Q: What surface does this antibody Fv cover on its target, a T9SS type A sorting domain-containing protein from Chryseobacterium scophthalmum?

Target sequence: MILYNNPNNGNFSLKGNILEKETCTIKLYDMTGKFIHSQTLEKNKSQNIYLKEKLIRGTYMVQVNDSKNNNLANIKMIVKN

Starting binder: VH: QVQLVQSGAEVKKPGSSVKVSCKASGGSGFNGIVSWVRQAPGQGLEWMGWINVKLGLANYAQKFQGRVIITADESSNTAYMELNSLKSEDTAVYYCAKIRYTNDDPYNPSTQKLDTIWGQGTMVTVSS VL: DIVLTQTPLSLPVSLGDQASISCRSSQSLVDYLGINELHWYLQKPGQSPKLLIYKASNRASGVPDRFSGSGSGTDFTLKISRVEAEDLGVYFCSQHLENRPVTFGAGTKLELK

Predicted complex (target, then binder):
Amino acid sequence: MILYNNPNNGNFSLKGNILEKETCTIKLYDMTGKFIHSQTLEKNKSQNIYLKEKLIRGTYMVQVNDSKNNNLANIKMIVKN
Amino acid sequence: QVQLVQSGAEVKKPGSSVKVSCKASGGSGFNGIVSWVRQAPGQGLEWMGWINVKLGLANYAQKFQGRVIITADESSNTAYMELNSLKSEDTAVYYCAKIRYTNDDPYNPSTQKLDTIWGQGTMVTVSS
Amino acid sequence: DIVLTQTPLSLPVSLGDQASISCRSSQSLVDYLGINELHWYLQKPGQSPKLLIYKASNRASGVPDRFSGSGSGTDFTLKISRVEAEDLGVYFCSQHLENRPVTFGAGTKLELK
């Protein structure tokens, strides 16, 4: 599972074989574990995430879960201006 | 139930260093961040920095940048704060605190609770 | 850094009084979800701080209902409807909004007249 671009400005994409085969969910958290954003990634669709407002520069965690809420990946994401 | 137990009081001379430990016990260990906060006698709380143990990243308050080192040892469930080049104004009680958001509901994630647990504090006295 | 300004710094009361403590932030504390990320702690004499109110208005576990928090954006208030002896100590507001440095207000000492 790959997150790109990294670093980014709060707009990013995910790529991975399971994302083409089933619906997954991403959750974005800050370093304290505070929830920022959730998005459903439907299979065979664009895996692009566009946040409504700019994130503060820093490190975030992107959690990817499958349709049964099993954790597939935890990806460190770096936000720069 | 997680508890944070800190190392004992210390008396230090100016120019020396101190390393305060903070051990998590009675639970799953360190998840989330461990923050270090000090309180000079009769004064308010002053944030020094934090470490995200899972990410291996530490952040420091600008005032302490270059003098403080915050680390963690996952194998012993212990976090550390080292403050260098001590001065008399560094005399304070030093606290560790675990801060995390819990109760992640995929249908209602805005309902996360803030979970905080504080150590008992470690008095560090800096005197000549 | 986000500056939190508490008023008053000292609040003398008699037992049974209503008490009100203000916290003003230099920036909005509304997070990405529209939630106010302002928290209140009580530090009793000789003790570590303990979480009292989180996200402006939610009581932490075991906190009596005489404590209430309110406010939004930059202006927040903690109220105690009837002060008891166990409520004496120093109250701090605090924030850690999205990867920003943690900050605290200077504290409000609730003490007997």

A: The site spans strands and loops, mainly from Lys27 to Ile36 and Lys54 to Met61, plus Lys76. All structures and binding changes here are computed predictions, not measurements. Binder residues are marked VH or VL and numbered sequentially along each chain; unmarked residues are the target's. The best design so far is the baseline.

Q: Is the variant with VH G29F and VL Y32I predicted to bind more strongly than the start?

A: Yes, and it becomes the baseline. The start has no reliable binding pose, whereas now VL Ile32 rests against Ile36 and Lys54 in CDR-L1. VH Phe29 makes no lasting contact, but neither mutation can be credited alone.

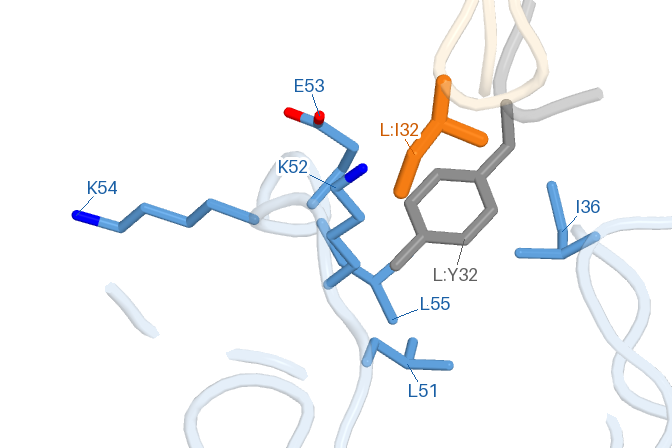
VL Y32I near Ile36 and Lys54, with the old side chain gray, the new one orange and target residues blue. Only one of the repeated predictions is pictured each time, with dashes for its possible hydrogen bonds; a bond that most other predictions lack is treated as absent in the text.

Q: Does VH S110Y, in CDR-H3, make the modelled association less stable?

A: No, it becomes more stable, so the mutation stays. The serine had no consistent contact, while the tyrosine lies against Phe35. Aromatic packing plausibly outweighs the contact VH Leu55 loses with Met31.

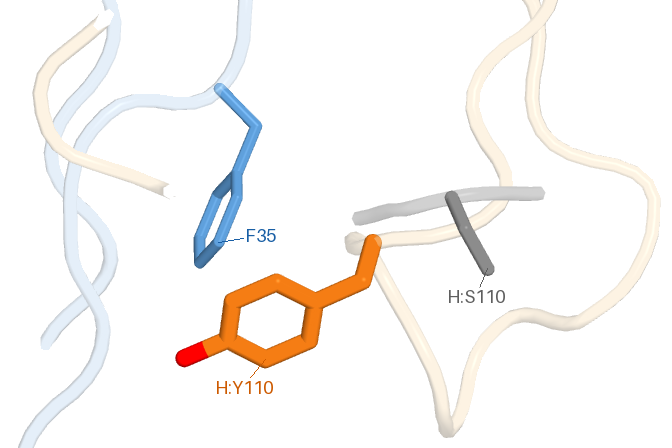
VH S110Y beside Phe35, with the old binder laid onto the new pose.

Q: Would VH I33Q with VH Y101W bind any differently from the baseline?

A: Yes, far more weakly in the prediction, and both are dropped. VH Ile33 sat against Thr32, and VH Tyr101 along Thr32, Gly33 and Lys34; now no dependable pose emerges. Added polarity or a bulkier ring could each upset the fit to this loop.

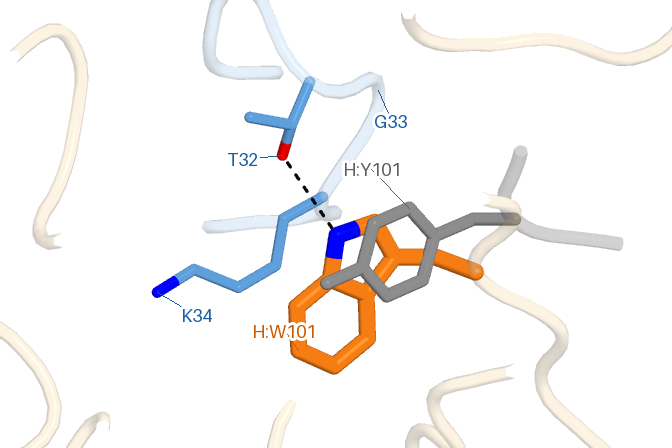
VH Y101W with Thr32, Gly33 and Lys34.

Q: Rate VH L57V plus VH Y101P for predicted binding.

A: Very harmful, most likely, so the baseline stands. VH Leu57 met Met31 and Thr59, but the variant has no convincing pose. Proline removes the ring at VH 101 and constrains the backbone, though the pairing leaves the cause open.

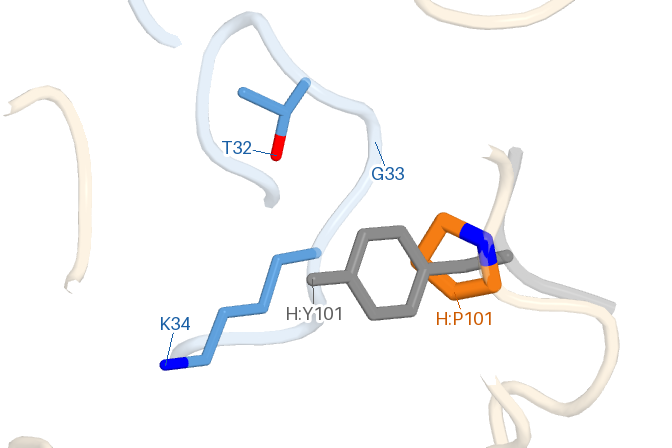
VH Y101P with Thr32, Gly33 and Lys34.

Q: Does VH I33V with VH Y107Q retain, exceed or fall short of the baseline's predicted binding?

A: It exceeds it and is carried forward. The smaller valine keeps the packing against Thr32. VH Gln107 grazes Lys27 and Asn69, where the tyrosine had no stable contact. These small differences do not clearly explain the gain.

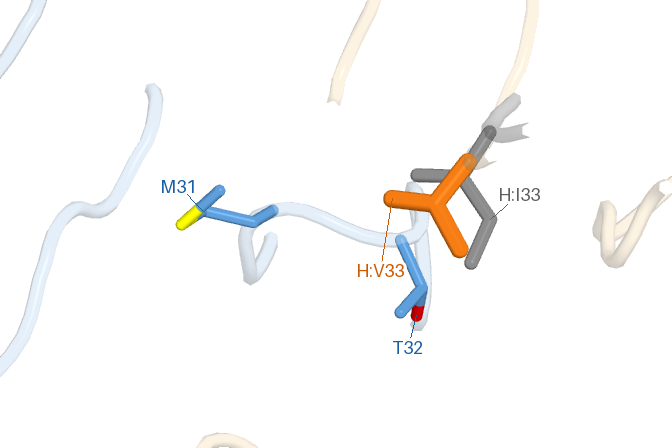
VH I33V beside Met31 and Thr32.

Q: Is a variant with VH L55F and VL D31N, I32V and L33V predicted to bind more strongly?

A: No, more weakly, and it is set aside. VH Phe55 still meets Met61, but neutral VL Asn31 loses the aspartate's salt bridge to Lys34. VL Val32 trades Lys54 for Glu53, and VL Val33 keeps Ile36 but loses Phe35. The missing charge and shorter side chains may both contribute.

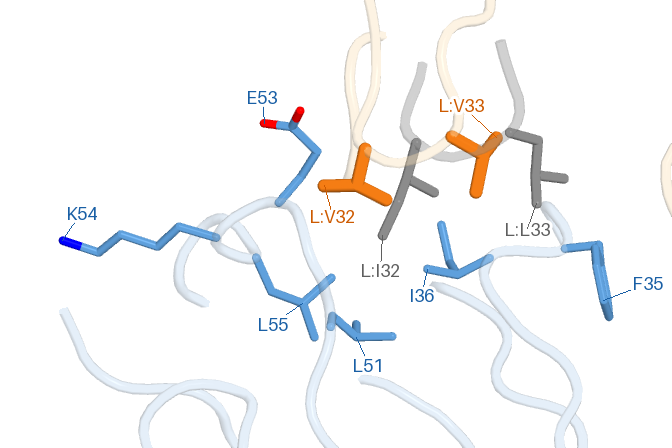
VL I32V and L33V near Phe35, Ile36, Glu53 and Lys54.

Q: Do VH N52M and VH Y101N destabilize the modelled association?

A: Yes, severely, so neither is kept. VH Asn52 hydrogen-bonded to the backbone of Met31, which methionine's side chain is poorly suited to do, and the ring at VH 101 is gone too. No trustworthy pose remains.

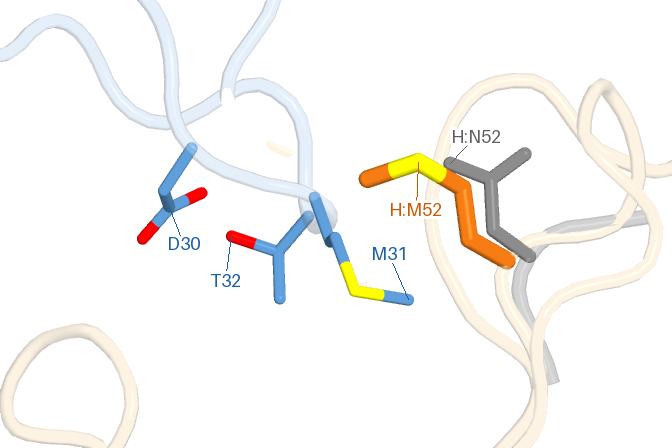
VH N52M near Asp30, Met31 and Thr32, with the variant laid onto the earlier design's pose.

Q: Would VH N52I alone change predicted binding?

A: Yes, it is far weaker, and the asparagine stays. Isoleucine's side chain cannot hydrogen-bond to the Met31 backbone, and the pose becomes uncertain. This single mutation suggests that the polar contact anchors CDR-H2.

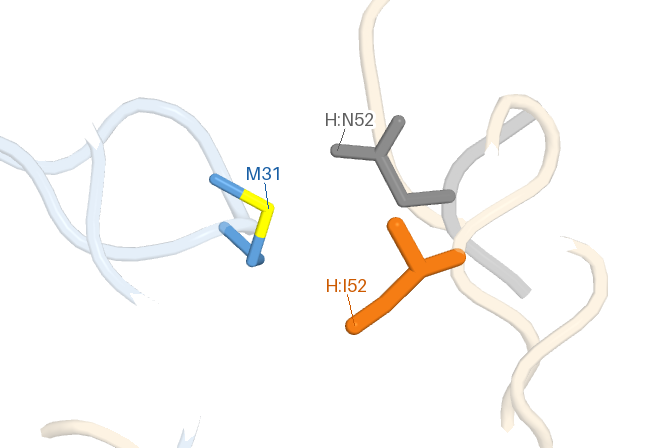
VH N52I beside Met31.

Q: How does VH Y101Q rate on its own?

A: Very harmful to predicted binding, and it is discarded. Glutamine holds none of the tyrosine's contacts with Thr32, Gly33 and Lys34, and the light chain's contacts shift. The loop seems to favor a flat ring of tyrosine's size, which would also fit the tryptophan, proline and asparagine results.

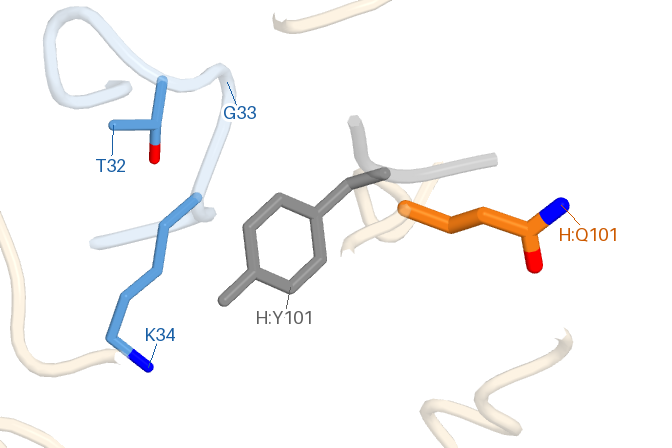
VH Y101Q with Thr32, Gly33 and Lys34.

Q: How does VH L57V with VH R100W compare with the baseline?

A: It exceeds it in predicted binding and replaces it. VH Val57 keeps Met31 and Thr59, and VH Trp100 only brushes Thr32, as the arginine did. VL Asn99 swaps its hydrogen bond from Tyr60 to the Met31 backbone and gains Gly58. The source of the gain is unclear, but valine's tolerance here points to proline as the earlier problem.

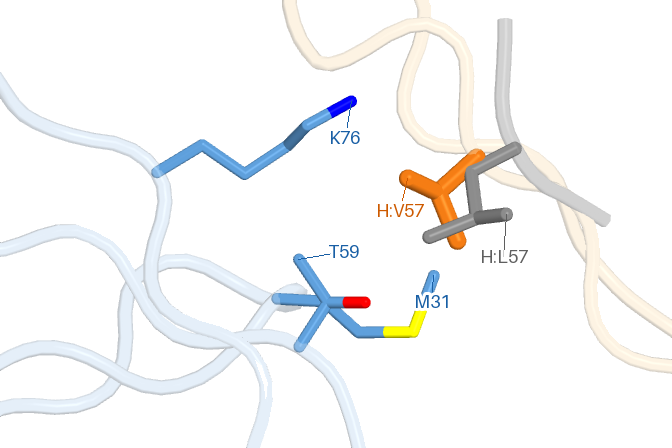
VH L57V near Met31, Thr59 and Lys76.

Q: Are VH K54Q and VL I35D together predicted to strengthen binding?

A: No, it appears comparable, and the baseline is unchanged. Both positions had no regular contact; now VH Gln54 meets Met61 and VL Asp35 forms a salt bridge with Lys34. However, VH Tyr101 loses Thr32 and Gly33, which may cancel those gains.

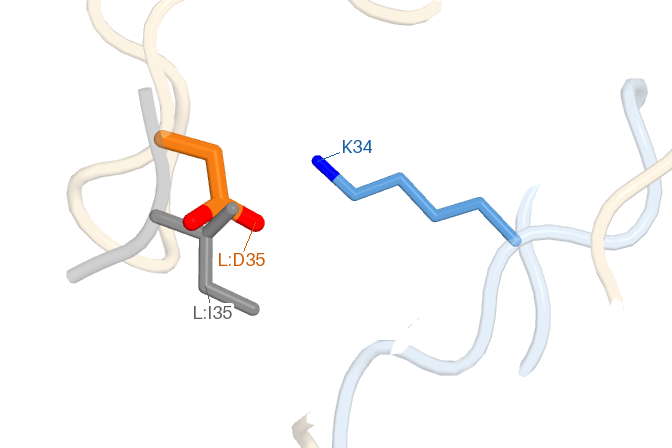
VL I35D beside Lys34.

Q: Does combining VH K54Q and K113E with VL H96L and E98A make the modelled association less stable?

A: No, more stable, and the whole set is adopted. VL Ala98 fits against Asp30, which the glutamate only skimmed, possibly relieving repulsion between like charges. VL Leu96 gains a hydrogen bond to Lys34 through its backbone, and VH Tyr101 gains a backbone-to-backbone one with Thr32. VH Gln54 just reaches Met61, VH Glu113 makes no persistent contact, and VH Tyr110 loses Phe35. No single mutation can claim the improvement.

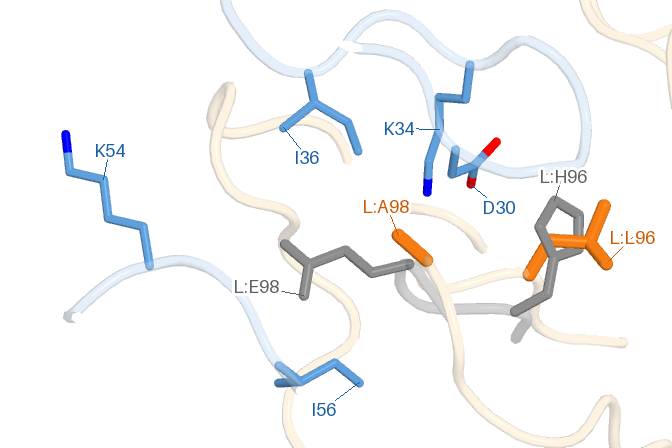
VL E98A and H96L near Asp30, Lys34 and Ile56.

Q: Would VH N103I with VL I35D bind any differently?

A: Essentially no differently in the prediction, so they are left out. VH Ile103 gains packing against Phe35, and VL Asp35 again pairs with Lys34. Meanwhile, VH Val33 loses Met31 and Thr32, and VH Tyr101 loses its backbone bond. Again, new contacts seem to be offset by a looser hold on the loop.

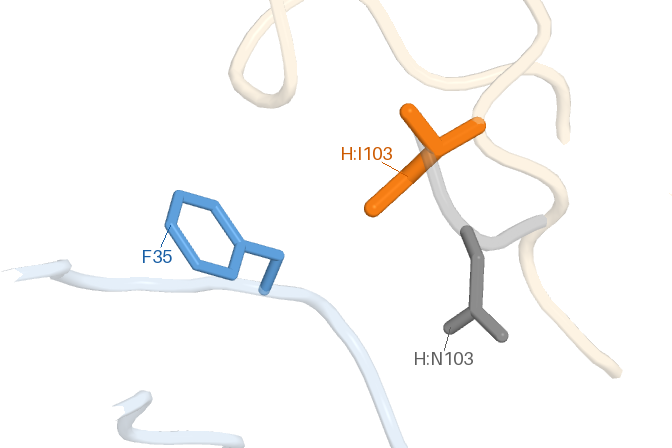
VH N103I beside Phe35, with the old binder laid onto the new pose.

Q: Rate VH G32L with VH L55T.

A: Most likely very harmful to predicted binding; the baseline holds. VH Gly32 lay just within reach of Met31 and Thr32, and VH Leu55 covered Met61 and Lys76. The variant has no credible pose. Leucine may crowd the loop, or threonine may offer too little nonpolar surface.

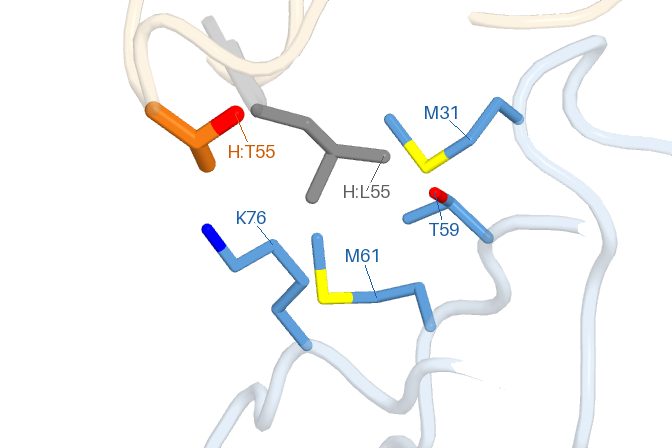
VH L55T near Met61 and Lys76.

Q: Does VH Y101G with VL I32L retain, exceed or fall short of the baseline's predicted binding?

A: It falls far short and is not kept. Glycine removes the ring lying along Thr32 to Lys34, leucine reshapes the side chain that met Ile36 and Lys54, and no reliable pose is found. The glutamine result makes the lost tyrosine the likelier cause.

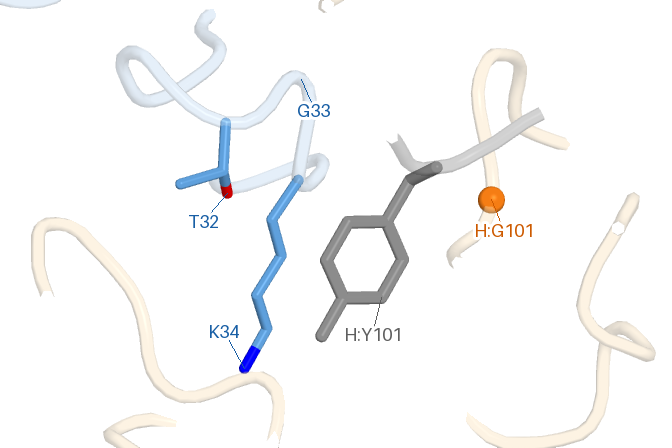
VH Y101G with Thr32, Gly33 and Lys34.

Q: Which design is best overall?

A: The one carrying VH G29F, I33V, K54Q, L57V, R100W, Y107Q, S110Y and K113E with VL Y32I, H96L and E98A. It is predicted to bind far better than the start, with a confidently modelled interface.

Its sequence: VH: QVQLVQSGAEVKKPGSSVKVSCKASGGSFFNGVVSWVRQAPGQGLEWMGWINVQLGVANYAQKFQGRVIITADESSNTAYMELNSLKSEDTAVYYCAKIWYTNDDPQNPYTQELDTIWGQGTMVTVSS VL: DIVLTQTPLSLPVSLGDQASISCRSSQSLVDILGINELHWYLQKPGQSPKLLIYKASNRASGVPDRFSGSGSGTDFTLKISRVEAEDLGVYFCSQLLANRPVTFGAGTKLELK

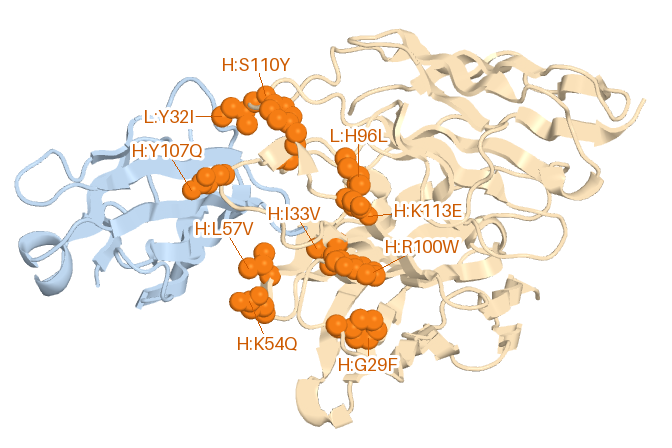
The whole final complex, with the target pale blue, the binder pale orange and side chains that differ from the start as orange spheres.

Q: What does this target want from a binder?

A: The predictions favor a close grip on the loop from Met31 to Phe35. The clearest requirements are tyrosine at VH 101, lying along that loop, and asparagine at VH 52, bonding to its backbone. VH Gln112 adds hydrogen bonds to the Gly33 and Phe35 backbone, while acidic VL Asp31 and Glu37 pair with Lys34.

Around this core, the favored design is largely nonpolar: VH Val33 and Val57 at Met31, VH Leu55 at Met61, VL Ile32 at Ile36, VL Leu33 at Phe35 and small VL Ala98 at Asp30. VL Asn99 supplies hydrogen bonds to Thr59 and Tyr60.

The predictions argue against replacing VH Tyr101 or making VH 52 hydrophobic. More tentatively, avoid bulk at VH 32, neutralizing VL Asp31, and extra contacts that come at the cost of the hold on the central loop.